# Mutating a minibinder against a DUF982 domain-containing protein

The binder covers a helical stretch near the C-terminal end of the target, a DUF982 domain-containing protein, and part of the loop that follows. This surface runs from polar side chains, through a strip of alanine, methionine, leucine and phenylalanine flanked by charges, to an arginine in the loop.

Target sequence: MTKNPRFLSPKRVGSYPERELDCQLAIEDVFRTVAEYAEAAGWDEREVARALIELAHNHWSALDAKERMLEEAAGAFVRRPKVH

Starting binder, 93 residues: HKLSAEEVIQKMIERRDELSDLFLGAANGSQESFDKLMDLLKSFAGLLSEDNFFFHLINVFIKEIKEGFEKGDKQTIKAVRVYILSILRDAEQ

In silico complex, binder last:
Amino acid sequence: MTKNPRFLSPKRVGSYPERELDCQLAIEDVFRTVAEYAEAAGWDEREVARALIELAHNHWSALDAKERMLEEAAGAFVRRPKVH
Amino acid sequence: HKLSAEEVIQKMIERRDELSDLFLGAANGSQESFDKLMDLLKSFAGLLSEDNFFFHLINVFIKEIKEGFEKGDKQTIKAVRVYILSILRDAEQ
Repeated sequence: MTKNPRFLSPKRVGSYPERELDCQLAIEDVFRTVAEYAEAAGWDEREVARALIELAHNHWSALDAKERMLEEAAGAFVRRPKVH
Repeated sequence: HKLSAEEVIQKMIERRDELSDLFLGAANGSQESFDKLMDLLKSFAGLLSEDNFFFHLINVFIKEIKEGFEKGDKQTIKAVRVYILSILRDAEQ
């Protein structure tokens, strides 16, 4: 993908105190635009906000689940019966 | 006789909308959707050798969906859906 939108990047590699806030600020304008477009399409403001919360939670949960499920699959793969 | 992970993923892509709908139905408690989803995923796993890592990953999905459905844990079922759809999307690139 050569047309990814440009967002402000982290100030440096690794952890630093303002990193979490910087991330929020970097994506805020696009987030607001998504909400405005949804509202213009006829969705209620609170309805849109709740949908965005739910989408963010689903994404977060999938990240955690991915790690756990890959570890479990790797374990099962290692213990699999070998057929020659 | 057994298919590669790539071949099975292509079959899953062909039925992506059906998979997605079945996942959402199962997350909302539909026994019919859950049963169909489990049958479909088991059919995909059946095309793979146990020597294929993807066989084991699909079986972990099956286990997680079953446990989530039994507990009413719609978040787990939705998480598996997101993960599977990301695998299919990555394969299309």

Every structure and binding verdict here comes from computation, with no experimental measurement behind it. Each variant is built from and compared with the working design, the best design up to that point. Target residues are always marked "target"; all others belong to the binder.

## D51E/F55Y/V60P

Problem: What does D51E in a loop do alongside F55Y/V60P in helix 3?

Solution: Predicted binding is about the same, so the starting design stays. E51 keeps the salt bridge to target R80, and position 55 has no steady contact either way. P60 still meets target M69 and E72 but no longer reaches target A73.

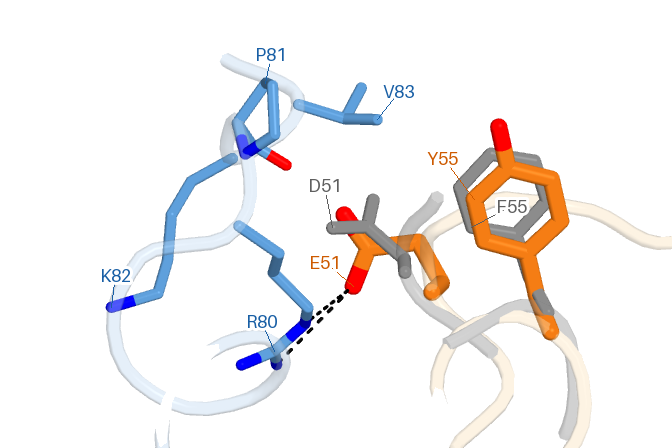
D51E and F55Y are shown near target R80 and P81, with old side chains gray, new ones orange and target residues blue. The close-ups each come from a single predicted structure, whose polar contacts are dashed; some don't hold up in repeat predictions, and the text doesn't count them.

## D51Q/V82H

Problem: How does the binder fare with D51Q in the loop and V82H in helix 4?

Solution: The score is essentially level, and neither mutation is kept. Q51 replaces the salt bridge with hydrogen bonds to target R80 and the backbone of target P81, suggesting that a neutral polar group can serve here. H82 retains contact with target A62 and adds a hydrogen bond to target H59.

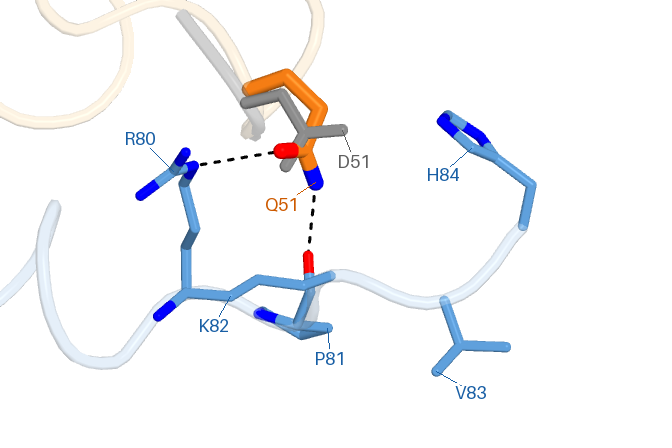
D51Q is shown with target R80, P81 and K82.

## D51E/V60A

Problem: What if D51E is paired with V60A in helix 3?

Solution: The variant is expected to bind about equally well and is set aside. The longer E51 lies against target R80 and preserves the charge pair. A60 touches target M69 and E72 but falls short of target A73, which valine reaches.

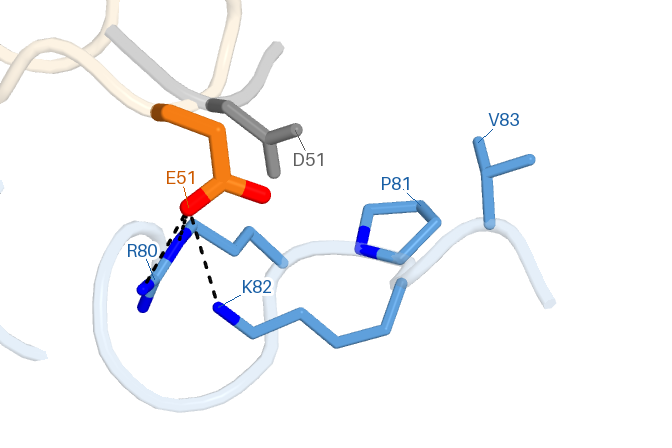
D51E appears beside target R80 and P81.

## F44Y/Q75R

Problem: What follows from F44Y in helix 2 and Q75R in helix 4?

Solution: By the model, binding is about as likely as before, so the working design stands. Position 44 makes no lasting target contact with either ring. R75 still rests against target S61, though it gives up glutamine's hydrogen bonds to target N58 and S61.

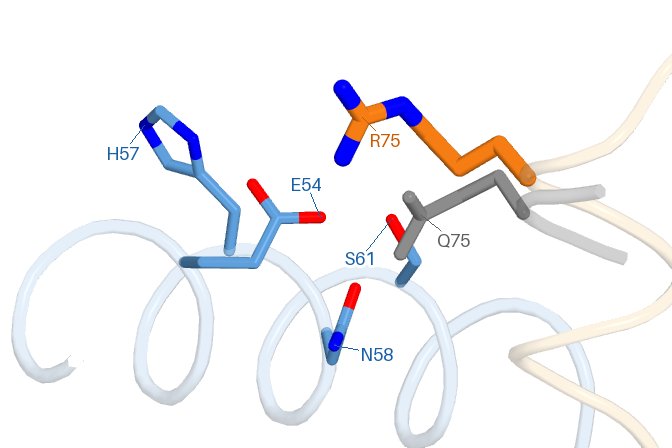
Q75R is shown with target E54, H57, N58 and S61.

## H56Y/V60G

Problem: How does H56Y/V60G, both in helix 3, compare?

Solution: Predicted binding is stronger, and this becomes the working design. Y56 covers target A73, A76 and F77 as histidine does, and its longer side chain also reaches target R80. G60 only grazes target M69, which L57 now contacts, and K63 loses its salt bridge to target E72. Tyrosine's reach may help in this setting, but the two mutations cannot be credited separately.

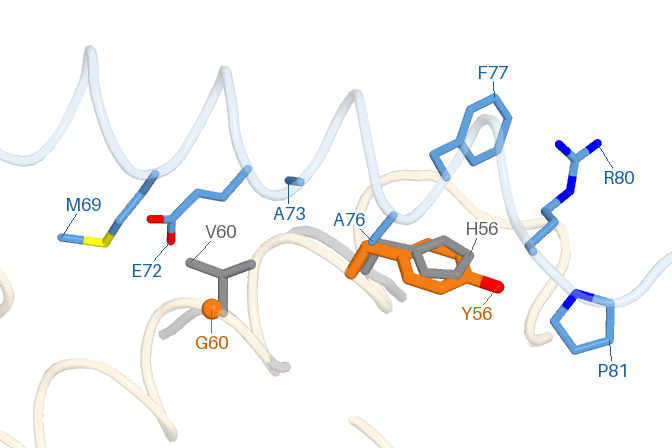
H56Y and V60G are shown along target M69, E72, A73, A76, F77 and R80.

## L57K/Y83F

Problem: What happens with L57K in helix 3 and Y83F in helix 4?

Solution: The variant is far less likely to bind, by the model, and is dropped. It has no reliable placement on the target. In the working design, L57 lies against target M69, L70 and A73, while Y83 meets target K66 and M69. Burying lysine's charge in that nonpolar patch is a plausible cause, although losing the tyrosine hydroxyl may contribute.

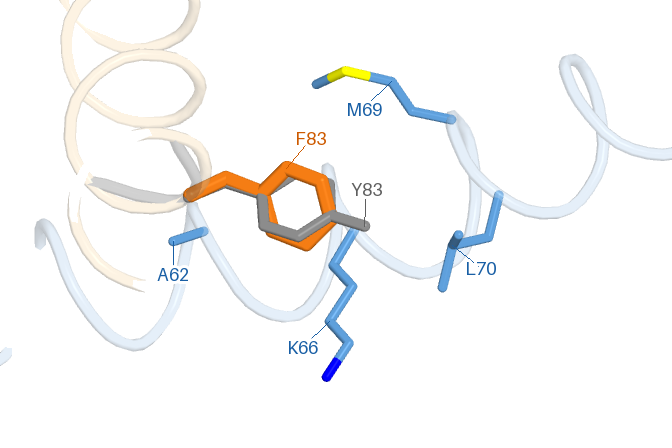
Y83F, laid onto the working design's pose, is shown with target A62, K66, M69 and L70.

## F61M/Q93T

Problem: What is the effect of F61M in helix 3 with Q93T at the C-terminus?

Solution: Predicted binding hardly moves, and the mutations are not carried forward. M61 takes over phenylalanine's contact with target M69, so that contact needs no ring. T93 settles against target K3, whereas Q93 only brushes target T2.

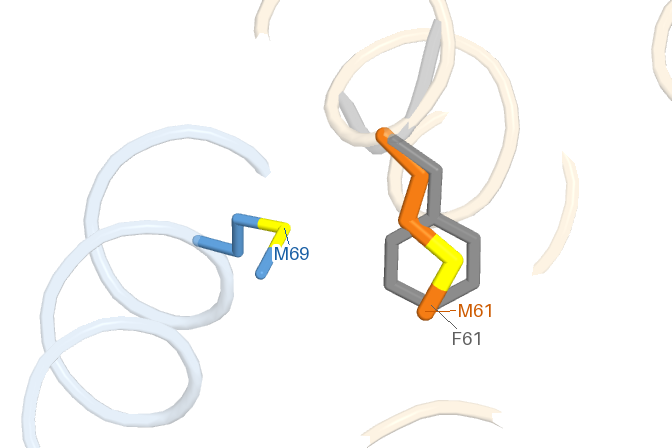
F61M appears next to target M69.

## Q75M/V82I

Problem: How does the design respond to Q75M/V82I in helix 4?

Solution: This variant is inferior by the score and is discarded. M75 touches target H57, N58 and S61 but cannot reproduce glutamine's hydrogen bonds to them. I82 adds contact with target N58, while K78 loses its salt bridge to target E54. Nonpolar contact may be a poor substitute at this polar end of the site.

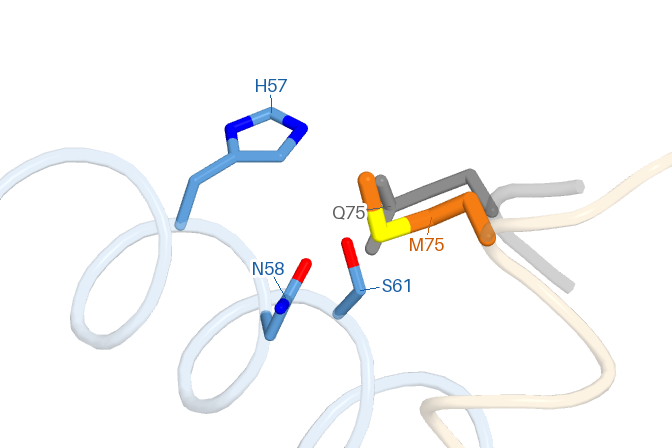
Q75M is shown with target H57, N58 and S61.

## A79G/V80Q

Problem: What do the neighboring helix 4 mutations A79G/V80Q do?

Solution: The result is expected to be a stronger binder and becomes the working design. A79's contact with target S61 and V80's with target M69 both fade to glancing touches. Elsewhere, E64 gains packing against target R68, K78 meets target N58, and Q75 hydrogen-bonds to the backbone of target H57. The mutated residues' own contacts do not explain the gain; perhaps the helix seats differently.

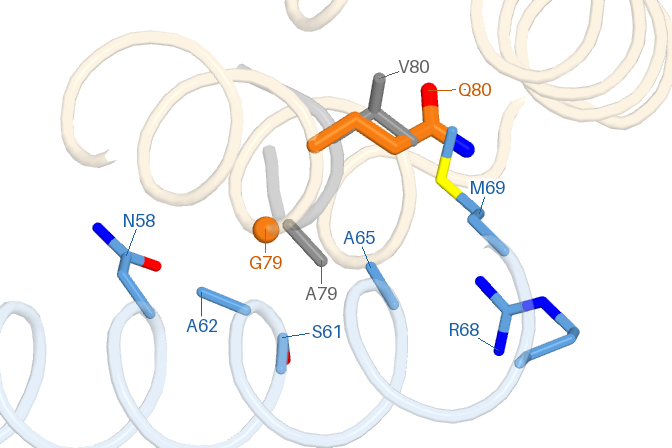
A79G and V80Q are shown with target S61, A62, A65, R68 and M69.

## Y56G/L57Q

Problem: Where does Y56G/L57Q in helix 3 leave the binder?

Solution: Predicted binding is much weaker, so Y56 and L57 stay. Together they span target M69, L70, A73, A76, F77 and R80, whereas the variant yields no dependable complex. Removing the ring while making its neighbor polar probably strips too much cover from this largely hydrophobic surface.

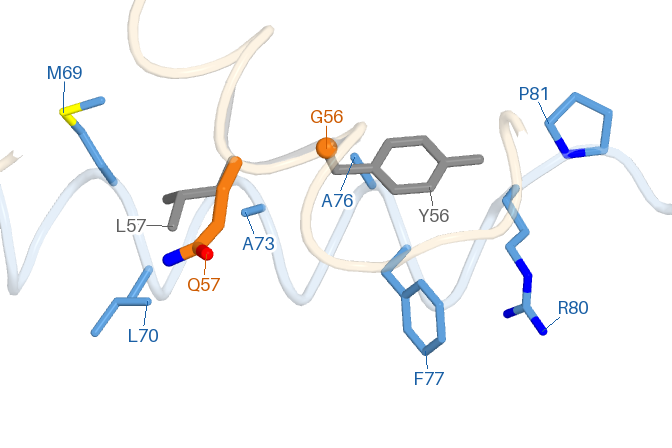
Y56G and L57Q, overlaid on the working design's pose, appear with target M69, L70, A73 and F77.

## F61L/K78N/Y83V

Problem: What comes of F61L in helix 3 plus K78N/Y83V in helix 4?

Solution: The variant is far inferior by the score and is not kept. Its position on the target is uncertain, so only the old contacts offer clues. F61 touches target M69, K78 pairs with target E54, and Y83 spreads over target A62, A65, K66 and M69. Losing both the charge and the broad tyrosine ring could explain the drop, though no mutation is isolated.

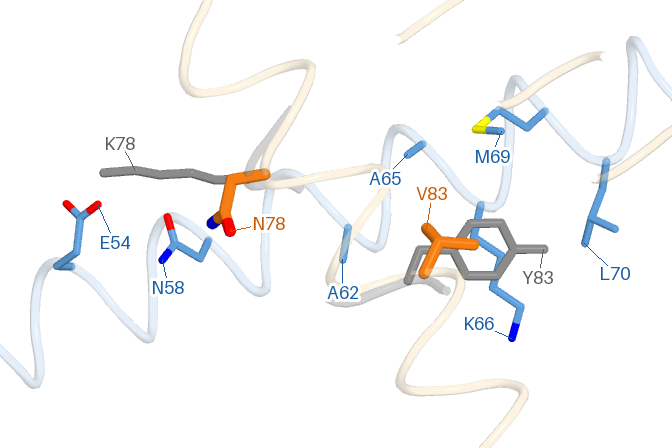
Y83V and K78N, placed on the working design's pose, are shown with target E54, N58, K66 and M69.

## Y56H/F61G

Problem: How does Y56H/F61G in helix 3 perform?

Solution: It is expected to be a much weaker binder, and the working design holds. H56 keeps target A73, A76 and F77 but loses target R80. G61 scarcely reaches target M69, which also loses packing from E64 while gaining it from Q80. These changes seem modest for so large a drop. Adjacent glycines at 60 and 61 may also loosen helix 3, since glycine favors a flexible backbone.

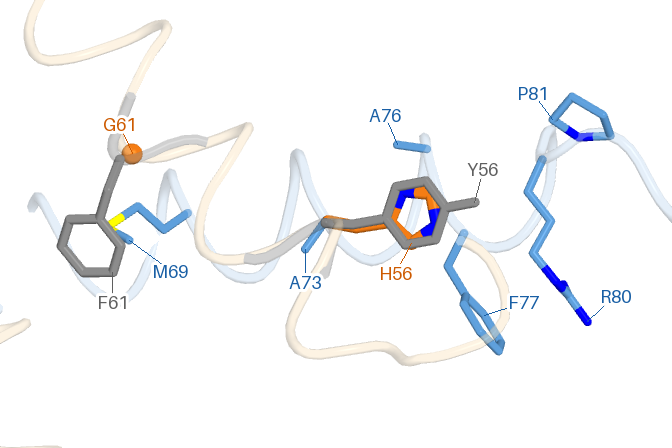
Y56H and F61G are shown with target M69, A73, A76, F77 and R80.

## F53H/G79I/Q80Y

Problem: What results from F53H in helix 3 and G79I/Q80Y in helix 4?

Solution: By the model, binding is far less likely, and the variant is rejected. No trustworthy bound arrangement emerges. F53 normally sits among target L70, A73, A74 and F77, a nonpolar patch that may suit histidine poorly. G79 and Q80 only skim the target helix, so bulky replacements might also push the chains apart.

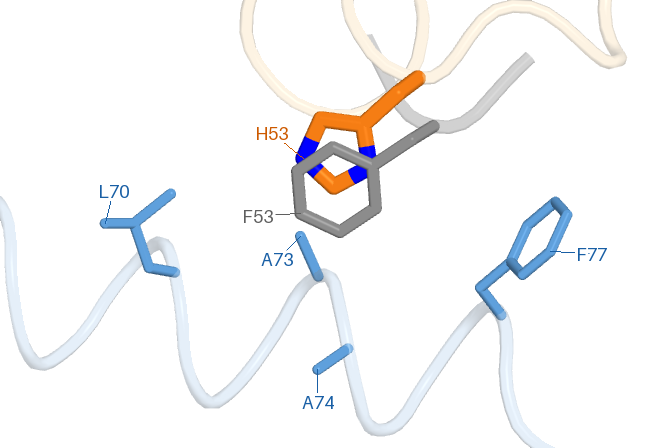
F53H is shown with target L70, A73, A74 and F77.

## Y56E/Q75E

Problem: What happens when Y56E in helix 3 joins Q75E in helix 4?

Solution: Predicted binding is far weaker, and neither mutation is retained. The model cannot place this variant with confidence. Y56 covers target A73, A76 and F77, where a charged glutamate is probably unwelcome despite target R80 nearby. Q75 hydrogen-bonds to target H57, N58 and S61; glutamate lacks its donor group and might be repelled by target E54.

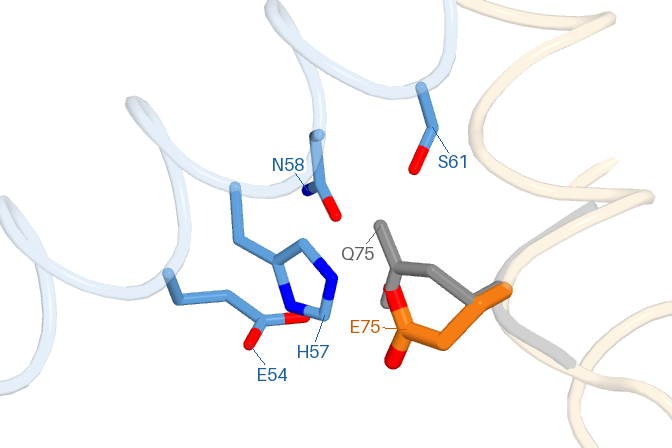
Q75E, set onto the working design's pose, appears with target E54, H57, N58 and S61.

## G60A/F61G/Q80V

Problem: What does G60A/F61G in helix 3 do together with Q80V in helix 4?

Solution: This variant is superior by the score and becomes the working design. A60 contacts target M69 and E72, V80 packs against target M69, and K63 regains its salt bridge to target E72. G61 has little contact, as in Y56H/F61G, but here Y56 remains and there is no glycine pair at 60 and 61. Alanine and valine plausibly cover the methionine in place of the lost ring.

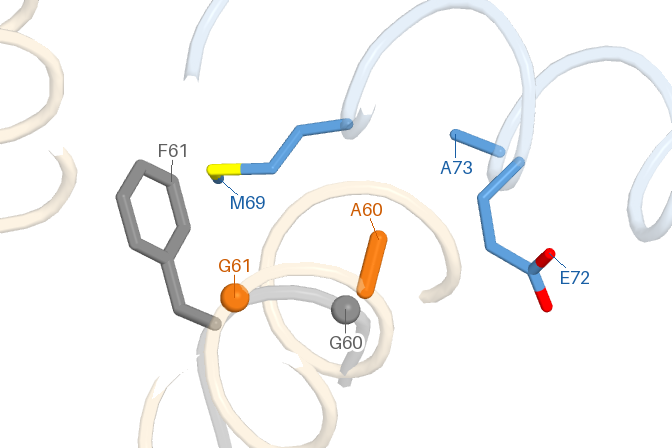
G60A and F61G are shown with target M69, E72 and A73.

## D51E/Y56H

Problem: How does D51E in the loop combine with Y56H in helix 3?

Solution: Predicted binding is about unchanged, so the working design stays. E51 keeps the salt bridge to target R80 and also lies against it. H56 loses that arginine but still covers target A73, A76 and F77. Either tyrosine's extra reach is dispensable here or the longer glutamate compensates.

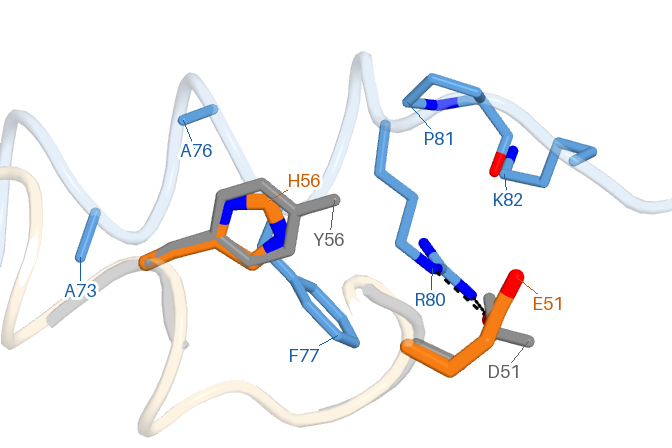
Y56H and D51E are shown with target A73, A76, F77 and R80.

## A60V/E64N/T76E

Problem: What follows from A60V/E64N in helix 3 and T76E in helix 4?

Solution: The variant is comparable by the score and is not adopted. V60 adds contact with target A73. N64 gives up the salt bridge to target R68, but E76 forms one where threonine only brushes that arginine. The acidic partner can apparently come from either helix.

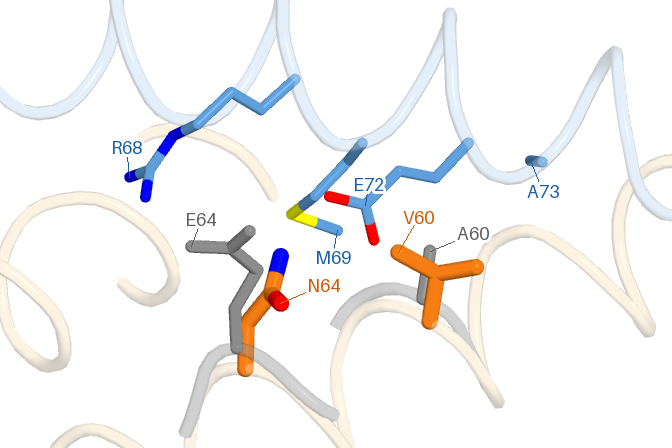
A60V and E64N appear with target R68, M69, E72 and A73.

## F53Y/K78G

Problem: What is the effect of F53Y in helix 3 with K78G in helix 4?

Solution: It is expected to be a weaker binder and is set aside. Y53 keeps target A73 and F77 but loses target L70 and A74, perhaps because its hydroxyl fits that nonpolar patch poorly. G78 loses lysine's salt bridge to target E54 and its contact with target N58. Either mutation could be responsible.

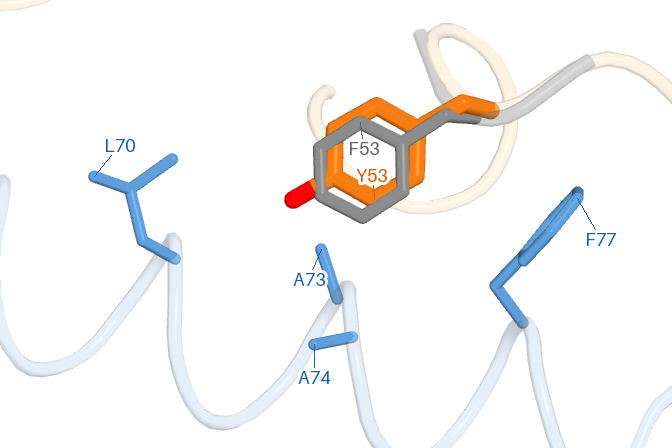
F53Y is shown with target L70, A73, A74 and F77.

## D21E/Q75K

Problem: How does the binder fare with D21E in helix 1 and Q75K in helix 4?

Solution: By the model, it is about as likely to bind, and the working design stands. Position 21 has no lasting target contact either way. K75 only grazes target S61, giving up glutamine's contact with target H57 and hydrogen bond to target N58, which therefore seem dispensable.

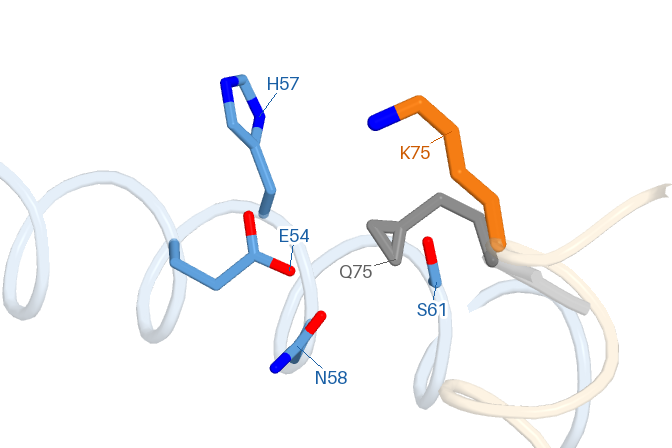
Q75K appears with target E54, H57, N58 and S61.

## The final design

The best design overall is the G60A/F61G/Q80V variant, which differs from the start by H56Y/V60A/F61G/A79G. Its predicted binding is far stronger than the starting design's, and its interface is modelled with confidence.

Final binder: HKLSAEEVIQKMIERRDELSDLFLGAANGSQESFDKLMDLLKSFAGLLSEDNFFFYLINAGIKEIKEGFEKGDKQTIKGVRVYILSILRDAEQ

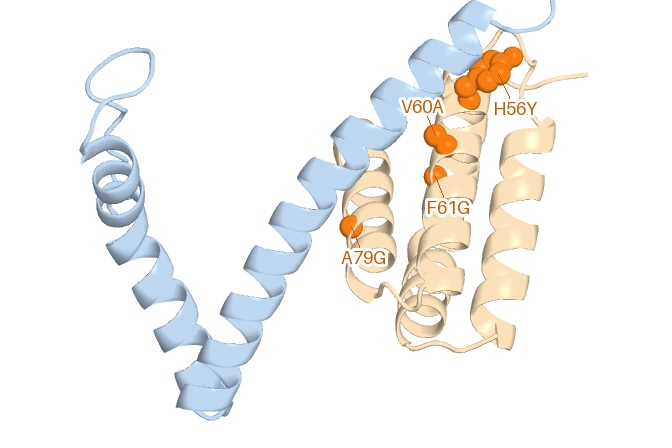
The whole final complex is shown with the target pale blue, the binder pale orange and side chains that differ from the start as orange spheres.

## What this target wants from a binder

The predictions favor broad cover of the hydrophobic strip from target M69 to F77: phenylalanine at 53, a ring at 56 (tyrosine, or histidine in some settings) and leucine at 57. A60, V80 and Y83 complete the packing around target M69, with a small residue at 79.

Around that core, they favor complementary charges: D51 for target R80, K63 for target E72, an acid at 64 or 76 for target R68, and K78 for target E54. Position 51 also accepts glutamate or glutamine, and 75 accepts glutamine, arginine or lysine.

Because the mutations come in groups, the cautions are inferences. The predictions argue against charge at 56 or 57, more polar rings at 53, methionine or glutamate at 75, bulk at 79 and 80 together, paired glycines at 60 and 61, and replacing K78 or Y83.